A binder for this site on the ArpU family transcriptional regulator from Lactobacillaceae has to cover nonpolar side chains on helices while satisfying the polar groups and exposed backbone around them. The binder here is an antibody Fv, numbered sequentially along each chain. All structures and effects come from computation, not from experiment.

Target sequence: MMRLDPPDNREVDYSKTRNNVTNWFDTEYSKYQRLANIPVISSVRLSLAPKGTASANSVEDMNVNRANAKQVLEFVEAVINSLGDYKPFLEARYIKKLQTWQIEERLGFGHSQTQTRIRKACALFAQTMDMTAGTQLTAYKD

Starting design: VH: QVQLVQSGAEVKKPGSSVKVSCKASGGSFFLAVLHWVRQAPGQGLEWIGRIVSLYDRTNYNQKFKGRATITADKSTSTAYMELSSLRSEDTAVYYCAREEGETIGLIQYWGQGTLVTVSS VL: QIQLTQSPSSLSASVGDRVTITCSASSSVSYIYWYQQKPGKAPKAWIYYTSNLQSGVPSRFSGSGSGTDYTLTISSLQPEDFATYYCQQHYSYTYTFGGGTKVEIK

Co-folded model of the target and the binder:
Amino acid sequence: MMRLDPPDNREVDYSKTRNNVTNWFDTEYSKYQRLANIPVISSVRLSLAPKGTASANSVEDMNVNRANAKQVLEFVEAVINSLGDYKPFLEARYIKKLQTWQIEERLGFGHSQTQTRIRKACALFAQTMDMTAGTQLTAYKD
Amino acid sequence: QVQLVQSGAEVKKPGSSVKVSCKASGGSFFLAVLHWVRQAPGQGLEWIGRIVSLYDRTNYNQKFKGRATITADKSTSTAYMELSSLRSEDTAVYYCAREEGETIGLIQYWGQGTLVTVSS
Amino acid sequence: QIQLTQSPSSLSASVGDRVTITCSASSSVSYIYWYQQKPGKAPKAWIYYTSNLQSGVPSRFSGSGSGTDYTLTISSLQPEDFATYYCQQHYSYTYTFGGGTKVEIK
Repeated sequence: MMRLDPPDNREVDYSKTRNNVTNWFDTEYSKYQRLANIPVISSVRLSLAPKGTASANSVEDMNVNRANAKQVLEFVEAVINSLGDYKPFLEARYIKKLQTWQIEERLGFGHSQTQTRIRKACALFAQTMDMTAGTQLTAYKD
Repeated sequence: QVQLVQSGAEVKKPGSSVKVSCKASGGSFFLAVLHWVRQAPGQGLEWIGRIVSLYDRTNYNQKFKGRATITADKSTSTAYMELSSLRSEDTAVYYCAREEGETIGLIQYWGQGTLVTVSS
Repeated sequence: QIQLTQSPSSLSASVGDRVTITCSASSSVSYIYWYQQKPGKAPKAWIYYTSNLQSGVPSRFSGSGSGTDYTLTISSLQPEDFATYYCQQHYSYTYTFGGGTKVEIK
């Protein structure tokens, strides 16, 4: 398993980092999921935008955007797979979208331990994404 | 199959700027992590900075902050490094190089280098 | 900023010799990466994550170390191994190279 040092020696704010990760999954990840799953038919909706020669260029742009989004999703999957023992917590929360009580029952931990493990999973995910994708998901204590 | 092809050699006067280009092919430019590294004649390797294409995040060696600017143009799969206020000490071969996401921290693929000569 | 000091800066050795190159970091790092460079050519990635050989690197090469002290070892030097070797680290989004170790024919 790959090990990363923090970007600097500051202490990670686990609660803020988890909030950043949640927001990223709700916005950016959801965006890439939508782009990756839009068929070529959806390029017709983009042709309603004011654009010259829109038909050929718009279809090519949509195909490129869909391919790029698929690559991002595959990249994110690889990051999640690199989290070792914390992978199941990140997947349960953000991929399977289970509520906390469902995660507790599925993985067999109490509420406090489940929350702690989710926060650690988010911190590992954020640090890896910041290093490899250029995000700013990791928050630090003042 | 990853290839990085750099612009040709340049001769510059002190005080001017240079902009070196690096066209990438093979692999995904959208996810690319591209570095600039220089090597003065007879000297070692010196890291200038990098750009992470997905969010256009740049990081610089503090020595070059304020003088170096790294950019990327996704539509042409080309990265650029501009160095301003040139001095004779900036005479070097400038490399672009690509880090692969599967081996974090490894600068794996290197361009052919661009010689920049700064002389009056 | 983390500085890497390579030792020695140059060495002379005969084919068949065991060669050890040292890379010392000014503070603890997680990994050291190694590059081989021959005159007039771009560097080649050689060793990553301290001890993993790049594809095509002969098994006579090895890397080891932790914390601040790292080594590259060539168990039996061959003619094609005469080159300059650089160590590299990354920390806090910053990358640093060592000064290089030139391995020459005795």

The first mutant is heavy-chain L54D/R57S. Leu54 lies at the fringe of target Tyr32, Val72 and Ala133, while Arg57 hydrogen-bonds to the target's Gly134 backbone and touches Gln136. The mutant ranks far worse than the start and cannot be placed reliably on the target. A carboxylate near nonpolar residues could be responsible, as could the loss of arginine's reach.

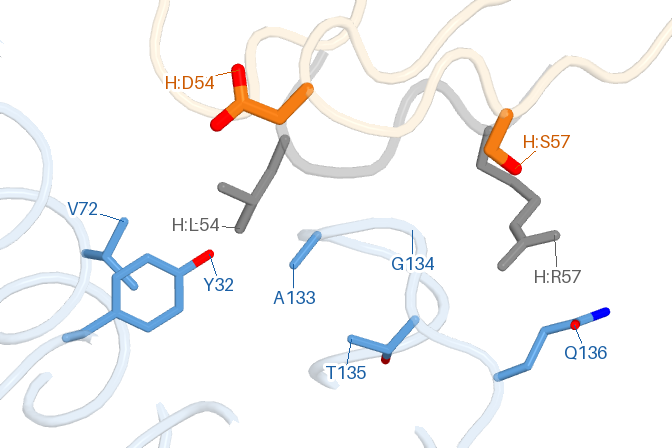
Heavy-chain L54D/R57S is laid onto the earlier pose near target Val72, Ala133 and Gly134, with old side chains gray, new ones orange and target residues blue. The close-ups each come from a single predicted structure, whose polar contacts are dashed; the text follows the consensus of the predictions, so the two can differ.

Heavy-chain F30N comes paired with light-chain Y91L. Phe30 rests on target Asn68 and Val72, and Tyr91 lies against target Asp5 and Asp8 while hydrogen-bonding to Asn9. Predicted binding is greatly reduced, with no dependable model of the complex. Either ring may supply coverage that a smaller side chain cannot.

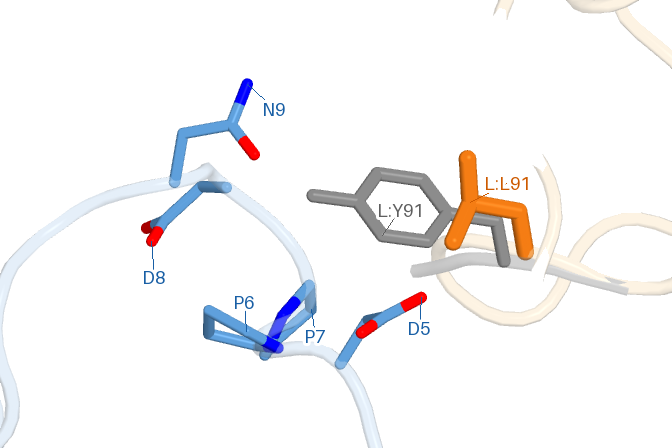
Light-chain Y91L is shown beside target Asp5 through Asn9.

In heavy-chain S28T/I104H, the original serine hydrogen-bonds to target Gln71, and the isoleucine contacts target Leu4, Met131 and Thr132. The calculation strongly disfavors the pair and settles on no clear binding mode. A polar imidazole in largely nonpolar surroundings is the likelier cause, though it is not tested alone.

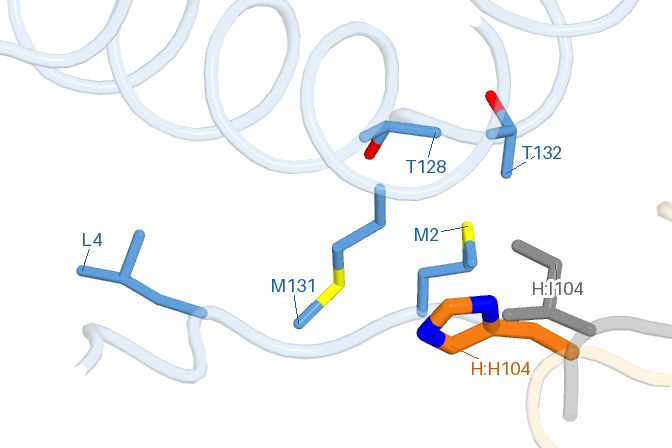
Heavy-chain I104H is shown among target Leu4, Met131 and Thr132.

Heavy-chain Y55L/R57Q changes Arg57, the partner of target Gly134, along with a tyrosine that hydrogen-bonds to target Trp24 and Glu28 and covers Gly134 and Thr135. This is predicted to be very harmful, and the bound geometry is uncertain. Leucine cannot reproduce the hydroxyl's bonds, and glutamine may be too short to replace arginine.

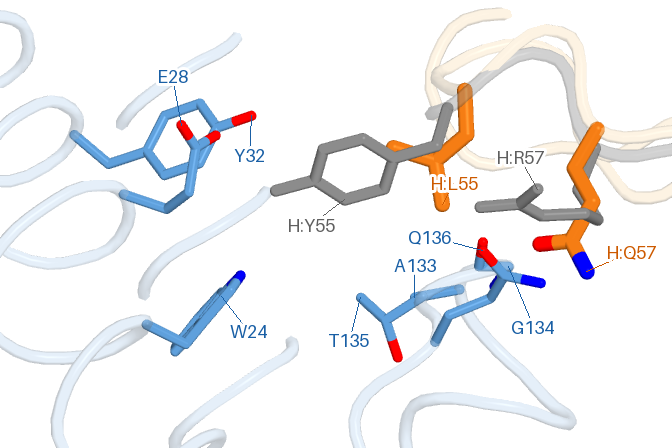
Heavy-chain Y55L/R57Q is overlaid on the earlier pose near target Trp24, Glu28 and Gly134.

Heavy-chain S28T/L31I alters two neighbors of target Gln71, with Leu31 also touching target Phe75. Predicted binding is essentially unchanged, so the start remains the best design so far. Thr28 trades the hydrogen bond for packing, and Ile31 keeps both partners. This tolerance adds to the suspicion that I104H caused the earlier loss.

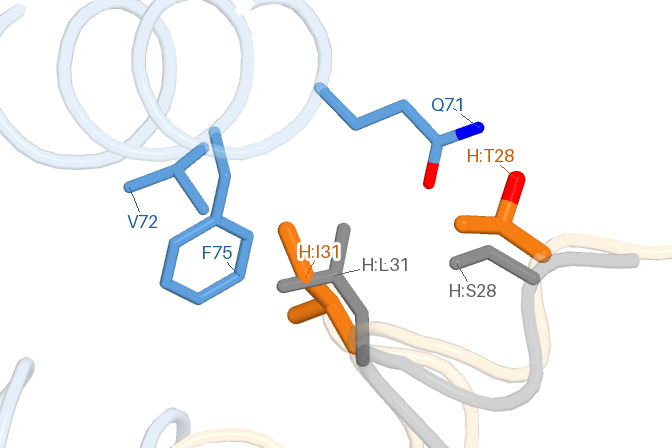
Heavy-chain S28T/L31I is shown with target Gln71, Val72 and Phe75.

Heavy-chain R50L replaces an arginine that hydrogen-bonds to the backbone of target Met131. It ranks far worse and yields no trustworthy complex. Leucine is shorter and has no side-chain donor, so it probably leaves that backbone without a partner.

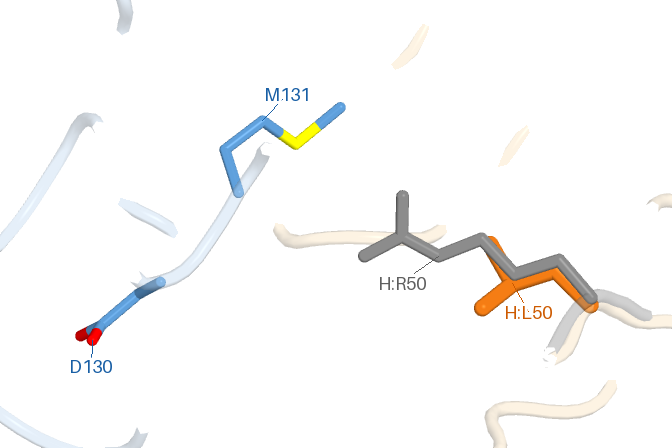
Heavy-chain R50L is superimposed on the earlier pose beside target Asp130 and Met131.

Heavy-chain V52A trims a side chain that sits against target Ala133 and Gly134. Predicted binding is greatly improved, and the mutation is carried forward. Ala52 only grazes the target, but heavy-chain Phe30, Val33 and Leu54 gain contacts with target Gln71, Thr132 and Val72, respectively. Valine apparently acts as a wedge, and removing its methyl groups lets the surrounding loops settle closer.

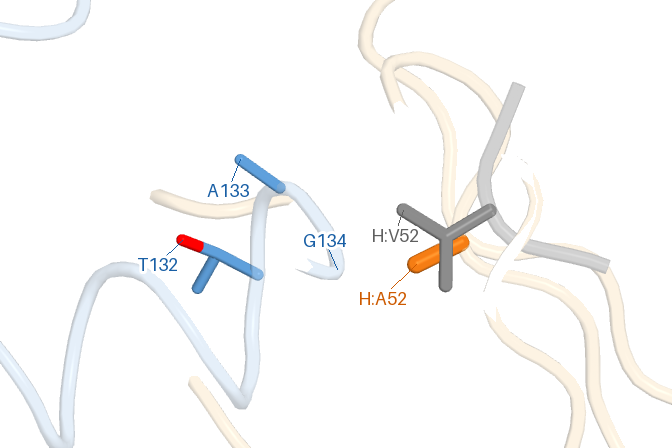
Heavy-chain V52A is shown facing target Thr132, Ala133 and Gly134.

On that background comes heavy-chain L54D/Y55K. Leu54 now contacts target Val72 and Ala133, and Tyr55 hydrogen-bonds to target Trp24, Glu28 and Tyr32. The pair is computed to be highly unfavorable, with no reliable pose. Burying new charges while giving up nonpolar packing and the phenol's bonds is a plausible cause.

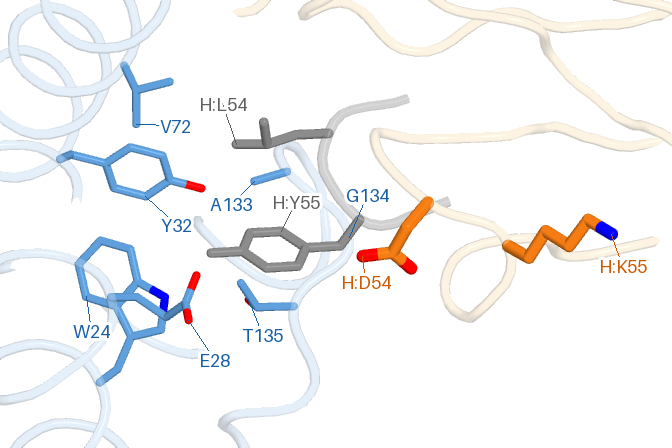
Heavy-chain L54D/Y55K is laid onto the earlier pose near target Trp24, Glu28, Tyr32 and Val72.

Heavy-chain R50Y with light-chain H90F changes two residues around target Met131, whose backbone Arg50 bonds to and which His90 only brushes. The mutant ranks far worse than the best design so far. Yet Tyr50 keeps the hydrogen bond, both rings contact the methionine, and there are gains as well as losses elsewhere. The contacts do not explain this result.

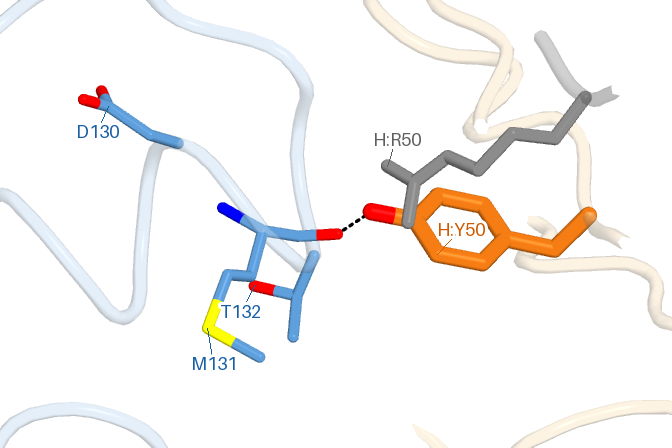
Heavy-chain R50Y is shown with target Asp130, Met131 and Thr132.

In heavy-chain L31V/G101F, the old leucine touches target Gln71 and Phe75, and the glycine hardly reaches target Phe75 and Thr132. The calculation favors this mutant, which becomes the best design so far. Val31 contacts target Val72 and Phe75, while Phe101 spreads over target Phe75, Ala78, Val79, Thr128 and Thr132. Filling that nonpolar patch is a likely benefit, but the two mutations are not tested separately.

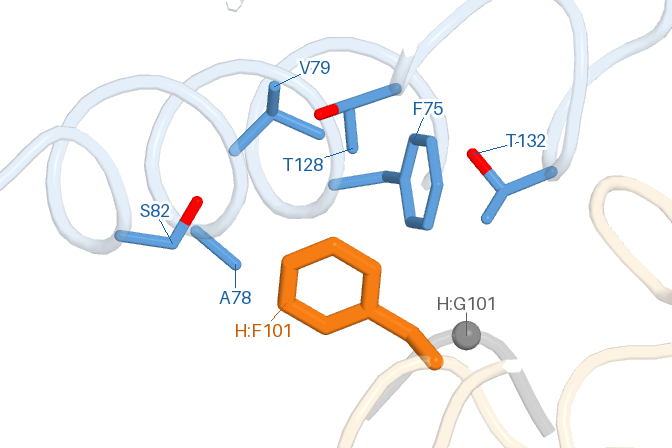
Heavy-chain G101F is shown against target Phe75, Ala78, Val79, Thr128 and Thr132.

Light-chain Y95F removes the hydroxyl from a ring that leans on target Met131. It is predicted to be harmless but brings no gain and is not kept. Phenylalanine makes the same contact, suggesting that the hydroxyl contributes little.

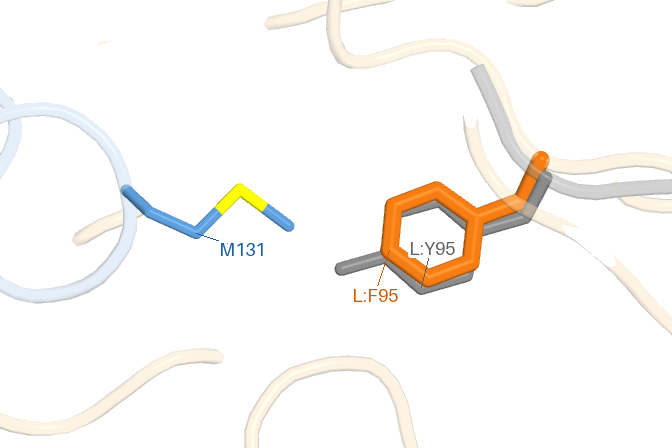
Light-chain Y95F is shown next to target Met131.

Light-chain H90L replaces a histidine that by now rests against target Met131. Predicted binding is about the same, and the histidine stays. Leucine also touches the methionine, although light-chain Tyr31 loses target Met2. The imidazole's polarity seems unnecessary here.

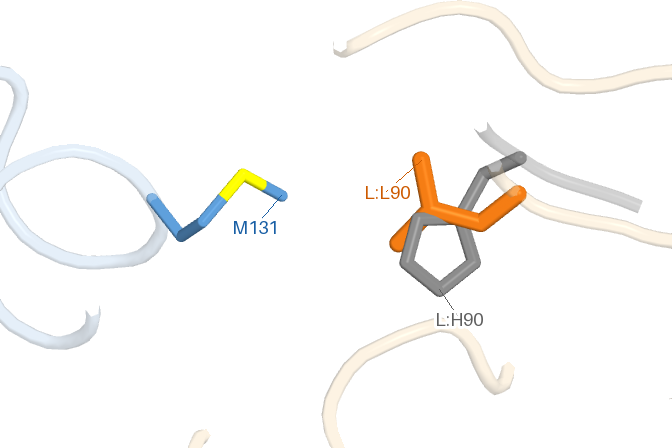
Light-chain H90L is shown beside target Met131.

Heavy-chain I104M changes a residue now contacting target Met2, Met131 and Thr132. The effect is computed to be neutral, so isoleucine is retained. Methionine keeps those partners and adds target Thr128, but heavy-chain Phe101 loses target Thr132 and light-chain Tyr95 loses target Met131. These shifts may cancel out.

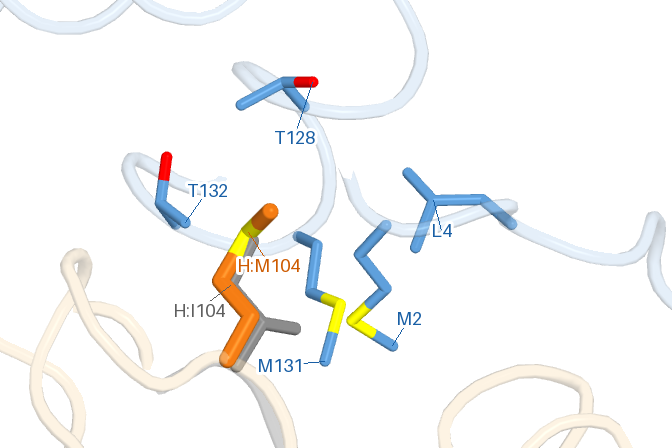
Heavy-chain I104M is shown among target Met2, Thr128, Met131 and Thr132.

Light-chain Y93M replaces a ring lying on target Pro7, Asp130 and Met131. The mutant ranks level with the best design so far and is set aside. Methionine gives up the proline but holds the other partners, so a flexible nonpolar chain appears sufficient.

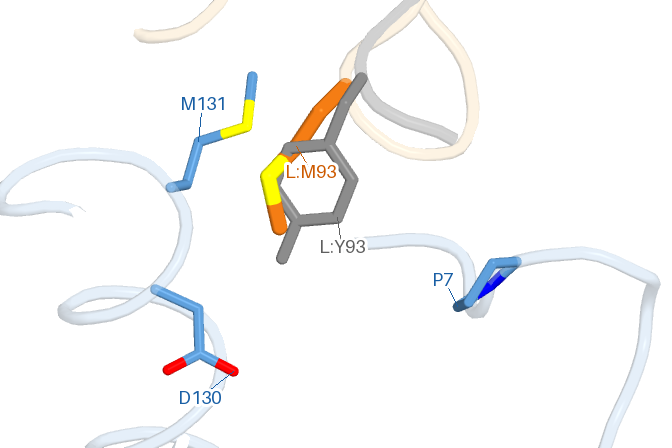
Light-chain Y93M is shown with target Pro7, Asp130 and Met131.

Heavy-chain F101L is combined with light-chain H90L. Phe101 spans the target patch around Phe75 and Thr128, and His90 touches target Met131. Predicted binding is improved, and both mutations are kept. Leu101 retains target Phe75, Ala78 and Val79 but leaves the threonines, while Leu90 stays on the methionine. Since H90L alone is neutral, the gain probably comes from F101L or from the pairing. Leucine may fit the patch with less crowding, despite touching less of it.

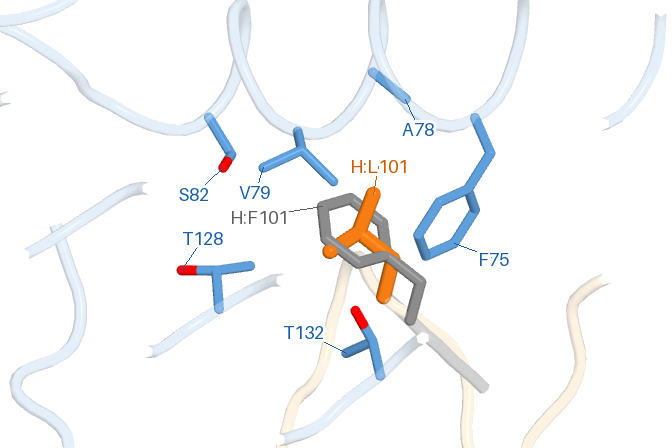
Heavy-chain F101L is shown against target Phe75, Ala78, Val79, Thr128 and Thr132.

The best design overall carries heavy-chain L31V/V52A/G101L and light-chain H90L. It ranks far better than the start, and its interface is predicted with confidence.

Final design: VH: QVQLVQSGAEVKKPGSSVKVSCKASGGSFFVAVLHWVRQAPGQGLEWIGRIASLYDRTNYNQKFKGRATITADKSTSTAYMELSSLRSEDTAVYYCAREELETIGLIQYWGQGTLVTVSS VL: QIQLTQSPSSLSASVGDRVTITCSASSSVSYIYWYQQKPGKAPKAWIYYTSNLQSGVPSRFSGSGSGTDYTLTISSLQPEDFATYYCQQLYSYTYTFGGGTKVEIK

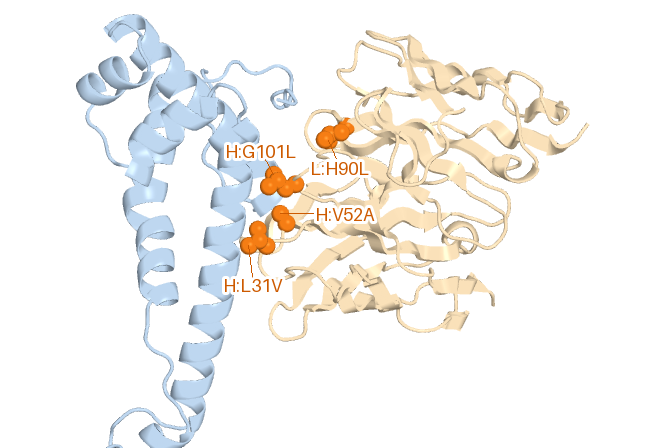
The whole final complex has the target in pale blue, the binder in pale orange and the side chains that differ from the start as orange spheres.

Against this target, the predictions favor nonpolar coverage of the helical surface from Val72 to Val79, supplied by heavy-chain Phe30, Val31, Leu54 and Leu101. They also favor a small residue at heavy-chain 52, opposite target Ala133. Around target Met131, heavy-chain 104 accepts isoleucine or methionine, and light-chain 90, 93 and 95 tolerate leucine, methionine and phenylalanine, respectively.

The favored polar contacts run from heavy-chain Arg50 and Arg57 to the target backbone, from heavy-chain Tyr55 to target Trp24 and Glu28, and from light-chain Tyr91 to target Asn9.

The clearest choices to avoid, by calculation, are leucine at heavy-chain 50 and valine at 52. Charges at heavy-chain 54 or 55, histidine at heavy-chain 104, new aromatic side chains at heavy-chain 50 and light-chain 90, and loss of heavy-chain Phe30, Tyr55 or Arg57 or light-chain Tyr91 are also disfavored, although that evidence comes only from paired mutations.